Our target was a BACON domain-containing protein from Mangrovibacterium diazotrophicum.

Here is its sequence: MKKLVIFLGCVFALVACSNEEQVDGLWDDIIKLSTKEVSLAATGGSATITTEGESWWVYGASLDDDIYYYDAVELDLSSAPYTLDEDQFSIERSDLTTIVVSMDANTTGAERTLIVYLEAGDYFDSIKVTQAAN

And here is the 92-residue minibinder we started from: ELKSVLLEDEDYDIAVVVDLENDVMFVRVRPADSDDSRFENLGAAVLKDADSLTKNPNADKPASFEVEFEIDGKTFVAEVDEDGTVSVTKEN

The two are predicted to dock like this:
């Protein structure tokens, strides 16, 4: 169990008197994913998703409860081509408007869910990849 | 469905991004005066690992959930309420 579920995060007084919060209502979809949901067979494979936007990046992923961070220290994640390669999956940006998500064979005995998280400025979106159980 | 909220502090822009279907929260931060629109991950939380003793077993809605975090000695709280509304506030 990963725990960025912070033991200290349970908390205190919701009625704090001076807040400097800003809640924005609506952000325009400037990524425009061709689909946000795909399925893969238990034996693995790849799915190709396209975008209308060119200026976005992958900042995170989750495979079930396992969370992955992508900070673009040495690689500009808004560029192309590149591949983010993990033990059980990979995320390839083959050009500015194409993302290819691949998963290895599922050996867990249960359905797996991979989520890829995208950002373009203040707009956030995601792709859900559901992999059948073996 | 992702939900997100932006808090503009005098030193930082803070985006809290919540995937309510998969119970994941990201806290993303950038300097307020940056020309670069890119945020960086401060951290993430799995919402379903919150203390289950506070859950209402008869409710269709998730229990409220809070994460406290710090940036340069400033304390902030991100919250998802029982209706799925996301907020972020600065503690003094």

Every structure and binding outcome here was computed, and none was measured.

The first variant combined R28K, V67K and T89R, which produced no net change in predicted binding. On the binder's third strand, R28 had rested against target Y59 and formed a salt bridge with target E119. Lysine, also long and positive, kept both and reached target F124. The other edited positions had no lasting contact, and binder K90 lost its salt bridge to target E20. The starting design remained the incumbent, our best so far.

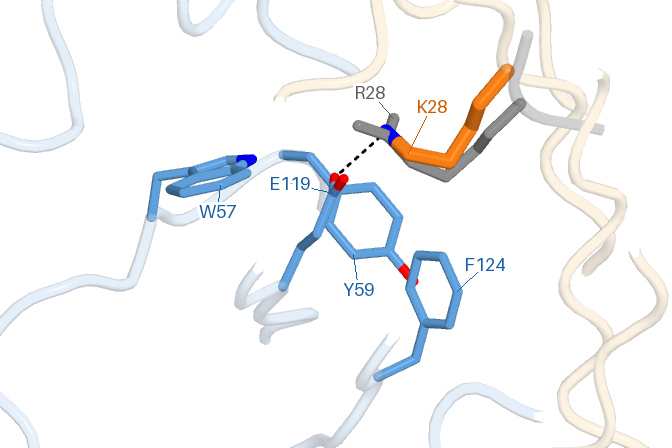
R28K, with the old side chain in gray, the new one in orange, and target W57, Y59, E119 and F124 in blue. These views use one predicted model apiece and draw its polar contacts as dashes; the text counts only contacts that most of the models share.

For V5M, K48E and E79R, the computed result was essentially unaltered binding. On the first strand, methionine extended valine's contact with target Q22 to V23. Reversing the charge at helix position 48 removed a salt bridge to target D65, while binder E21 gained one to target K128; position 79 stayed out of contact. Gains and losses may have cancelled, and the edits were dropped.

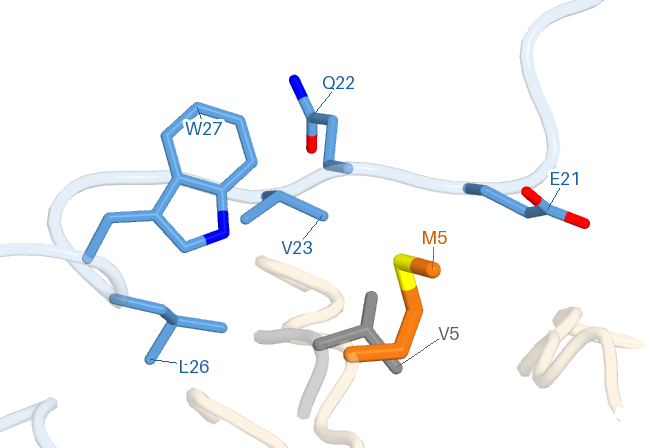
V5M beside target Q22, V23 and W27.

It seemed that N22H, E40H and E79K together were unfavorable to predicted binding. Histidine at loop position 22 lay against target I115, as asparagine had. On the fourth strand, E40 had only grazed target D71, whereas histidine hydrogen-bonded to it and touched target V73 and E74. Position 79 again made no contact. But the binder shifted, losing the packing of its A15 on target F124 and its F39 on target E119, which may have outweighed the new contacts. The incumbent stayed.

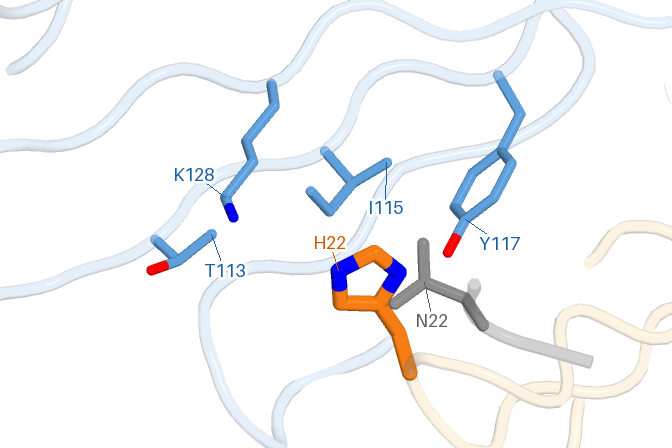
N22H near target I115, Y117 and K128.

Introduced alone, S4T produced a gain in predicted binding. This first-strand serine had touched target F124. Threonine kept that contact, added target W27 and made a backbone-to-backbone hydrogen bond with target G25. Its extra methyl group and its preference for strands plausibly suited a spot beside aromatic rings. Elsewhere, binder E21 paired with target K128, and binder K90 let go of target E20. This variant became the incumbent.

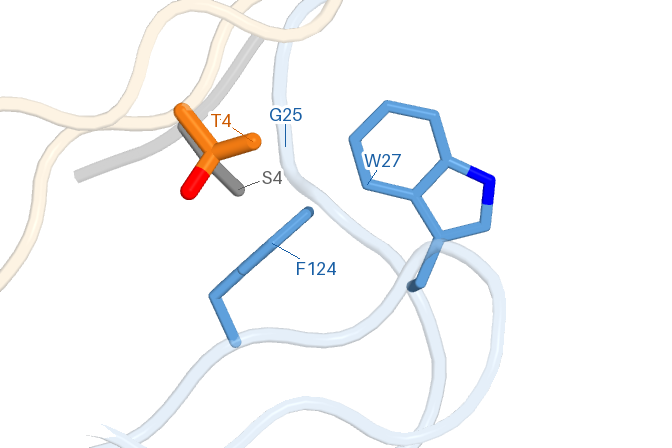
S4T with target G25, W27 and F124.

For E8R, computed binding was about the same. The first-strand glutamate had brushed target E20 and E21, and arginine instead formed a salt bridge with target D122. That sounds attractive among so many acids, but binder T4 lost its backbone bond to target G25, perhaps offsetting the benefit. The edit was not kept.

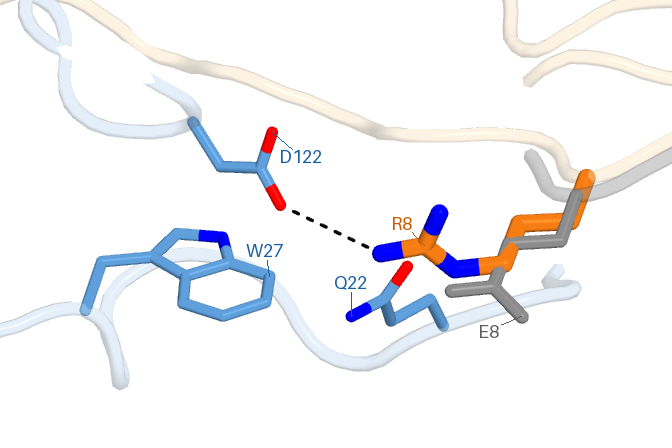
E8R with target Q22, W27 and D122.

E68D, placed in the incumbent, seemed inconsequential for predicted binding. This fifth-strand glutamate had scarcely reached target F7, and the shorter aspartate made no lasting contact. There was probably little to lose, and the incumbent stood.

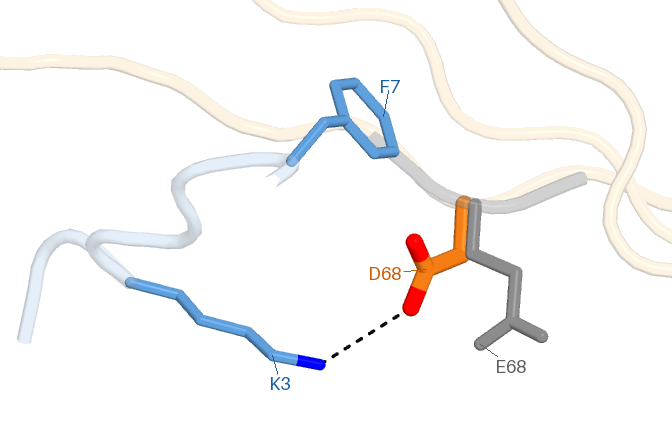
E68D near target K3 and F7.

Together, L6I, E8R and F39Y produced a gain in modelled binding. On the first strand, isoleucine preserved leucine's backbone bond to target V23 and its packing on W27, and also touched target D122. R8 bridged to that same aspartate and paired its backbone with target E21. In the binder's loop, tyrosine kept phenylalanine's contacts with target E119 and F124 and added a hydrogen bond to D122, as its hydroxyl allows. Binder K48 lost its bridge to target D65.

Notice how the edits converged on target D122. That may explain the gain, though we cannot credit any one of them, and E8R alone had not sufficed. All three entered the incumbent.

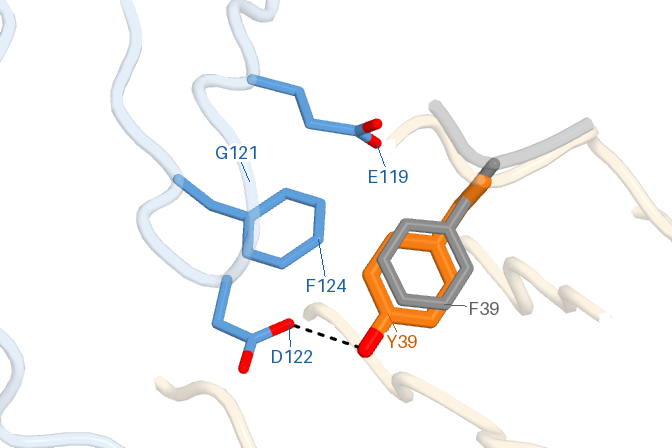
F39Y among target E119, G121, D122 and F124.

The computation for V17I, R28K and A45R gave essentially unchanged binding. On the second strand, isoleucine sat against target F124 just as valine had. K28 retained target Y59 and E119 and added F124, but gave up the salt bridge that arginine now made with target D71. Binder N41 also lost its packing on D71, and position 45 only skimmed target I67 either way. It looked like an even trade, and nothing was carried forward.

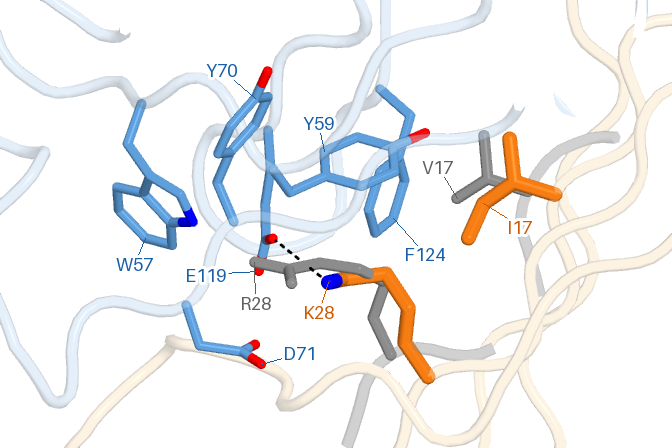
R28K and V17I with target Y59, D71, E119 and F124.

R28K, V46N and T89R appeared favorable to predicted binding. Lysine again exchanged target D71 for F124. On the fourth strand, V46 had packed against target D65 and I67, which asparagine hardly touched, and position 89 lost a faint contact with target E20. Around them, binder V24 gained target I67 and binder K48 recovered target D65, while binder A44 lost I67 and binder R38 lost target D76 and S78.

These contacts do not clearly explain the gain. Only V46N was untried, but the background had changed too, so it cannot take the credit alone. This variant became the incumbent.

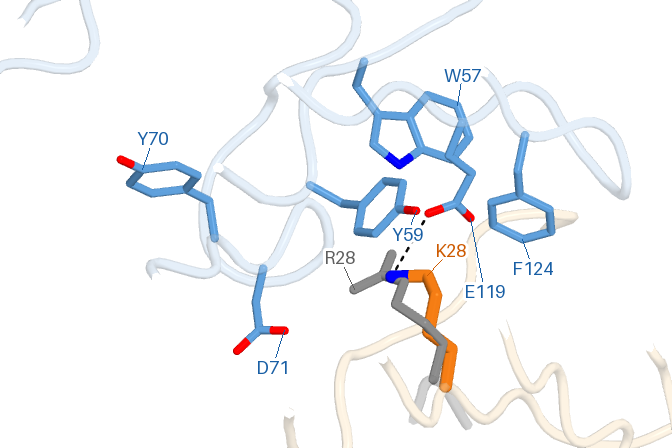
R28K with target Y59, D71, E119 and F124.

Introduced into that incumbent, V17I, S37P and N41T produced no net change in expected binding. I17 kept target F124, and proline turned a glancing loop contact with target W57 into packing. On the fourth strand, threonine still lay against target Y69 but lacked asparagine's hydrogen bonds to the target backbone at Y59 and Y70. The added packing may have balanced that loss. The edits were set aside.

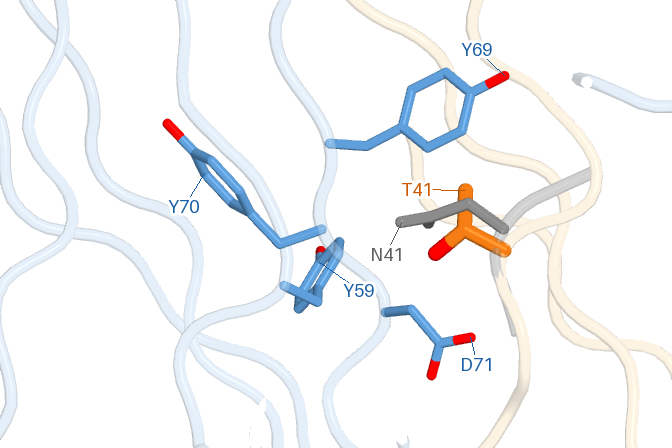
N41T beside target Y59, Y69, Y70 and D71.

For A45R alone, computed binding was much as before. Alanine and arginine both merely grazed target I67, suggesting that this fourth-strand position offered the charge no partner. Binder V24 lost its contact with target Y117, and the incumbent was retained.

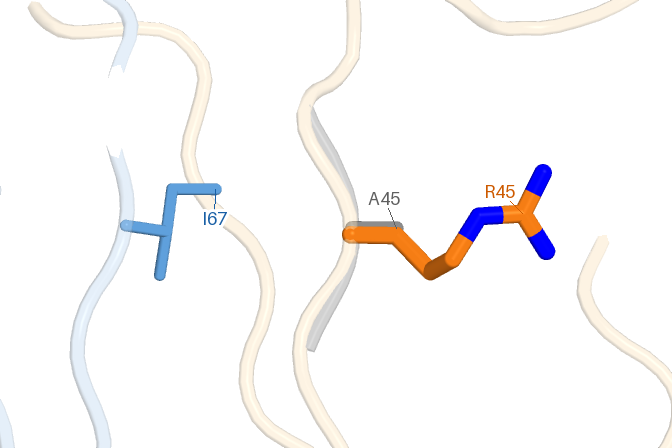
A45R next to target I67.

L53Y seemed to make no difference to predicted binding. Neither leucine nor tyrosine at this helix position held any contact with the target, so the ring presumably had nothing to work on. It was not adopted.

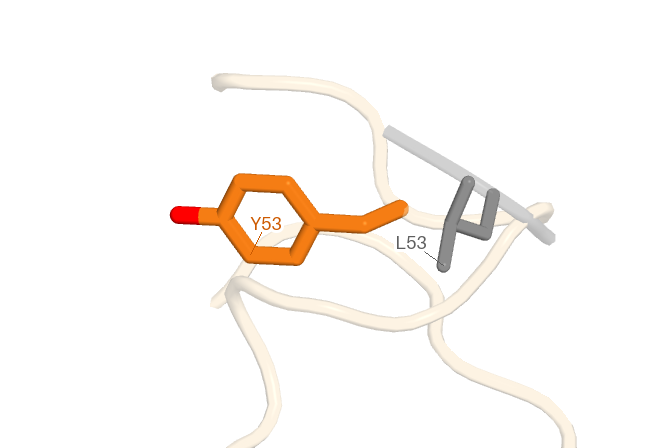
L53Y, with the old binder laid onto the new pose and no target residue close enough to draw.

Placed in the incumbent, L20P, S37P and V86L produced a loss in predicted binding. Loop position 20 remained out of contact, position 37 only brushed target W57, E119 and G121, and position 86 stayed at the fringe of target Q22. Binder V24 lost target Y117, but that had also happened with A45R at no evident cost. A proline may have constrained a loop awkwardly, though the contacts leave the result unexplained. The variant was discarded.

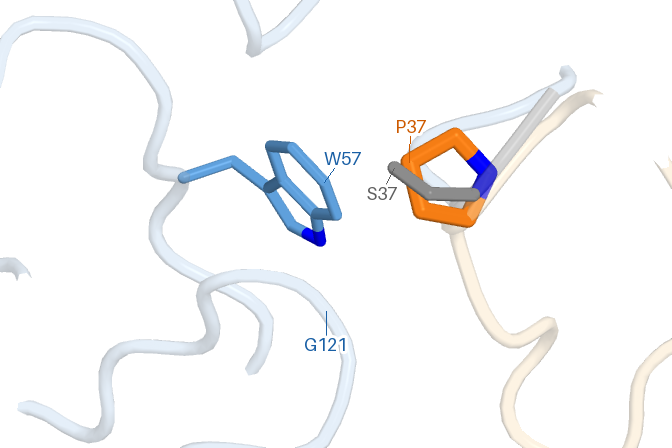
S37P near target W57 and G121.

With N41T, A45R and E91A, binding was computed to be about level. Threonine again kept target Y69 and forfeited the hydrogen bonds to the target backbone. R45 lightly touched target C10 and I67, and loop position 91 made no contact before or after. The pose shifted, and those hydrogen bonds appeared dispensable here too. The incumbent held.

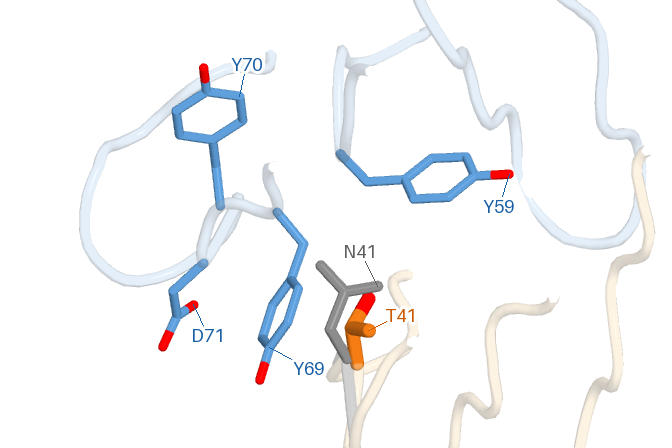
N41T with target Y59, Y69, Y70 and D71.

K61F appeared unfavorable to modelled binding. Neither lysine nor phenylalanine in this loop engaged the target, yet the binder moved. Its A44 gained packing on target I67 and a backbone bond to Y69, its N46 hydrogen-bonded to target D65, and its V5 lost target Q22. Any effect of swapping a charge for a greasy ring was presumably indirect, and the edit was dropped.

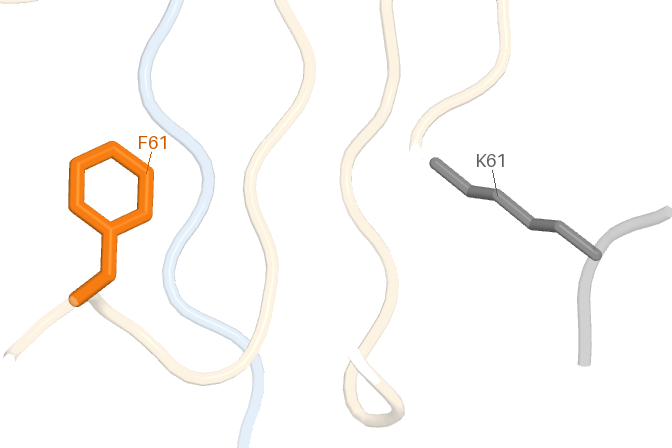
K61F, with the old binder laid onto the new pose and no target residue within drawing distance.

Introduced together, V17F, E21D and R38L produced a large loss in predicted binding. Phenylalanine reached beyond target F124 to Y59 and Y117, but binder L2 lost target Y117 and S126, and binder A15 lost F124, as though the ring had crowded its neighbors. The shorter aspartate at loop position 21 no longer bridged to target K128. Leucine at 38 packed against target W57 and A72 but lacked arginine's hydrogen bond to the A72 backbone. Any of these could have contributed, and none was kept.

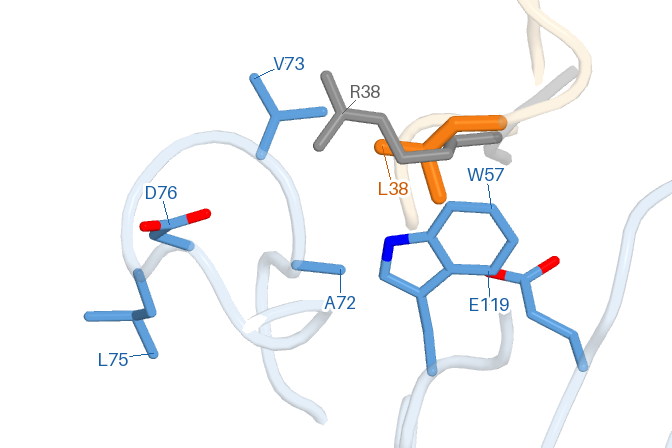
R38L among target W57, A72, V73, L75 and D76.

So the best design carried S4T, L6I, E8R, R28K, F39Y, V46N and T89R. It was predicted to bind far better than the starting design, with a confidently modelled interface.

Here is its sequence: ELKTVILRDEDYDIAVVVDLENDVMFVKVRPADSDDSRYENLGAANLKDADSLTKNPNADKPASFEVEFEIDGKTFVAEVDEDGTVSVRKEN

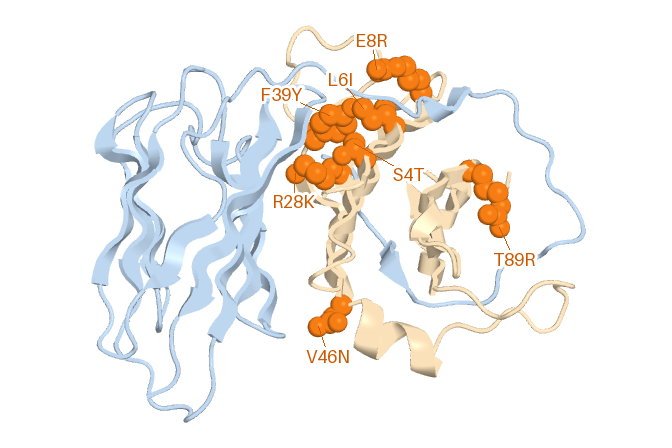
The whole final complex, with the target in pale blue, the binder in pale orange and the side chains that differ from the start as orange spheres.

What, then, did this target want from a binder? The predictions favored close packing over its aromatic surface. Binder L2, T4, A15, V17, K28 and Y39 gathered around target F124, while binder V24 and F26 covered target I67 and Y117, with F26 also reaching Y59 and Y69. Threonine at binder position 4 was the only gain traced to a single edit. Further along that strand, the favored design had a branched hydrophobic residue at 6 and arginine at 8, their backbones paired with target V23 and E21.

The predictions also favored partners for the target's charges: binder R8, R30 and Y39 around target D122, a long positive side chain at 28 for target E119, and glutamate at 21 for target K128. Binder position 41 tolerated threonine, and edits at 45, 53 and 68 bought nothing.

The predictions argued against combining a bulky ring at binder position 17 with a shorter acid at 21 and leucine at 38. They also disfavored the combinations containing proline at 20 or histidines at 22 and 40, although none of those edits was tested alone. And they disfavored phenylalanine at 61, even though it lay away from the interface.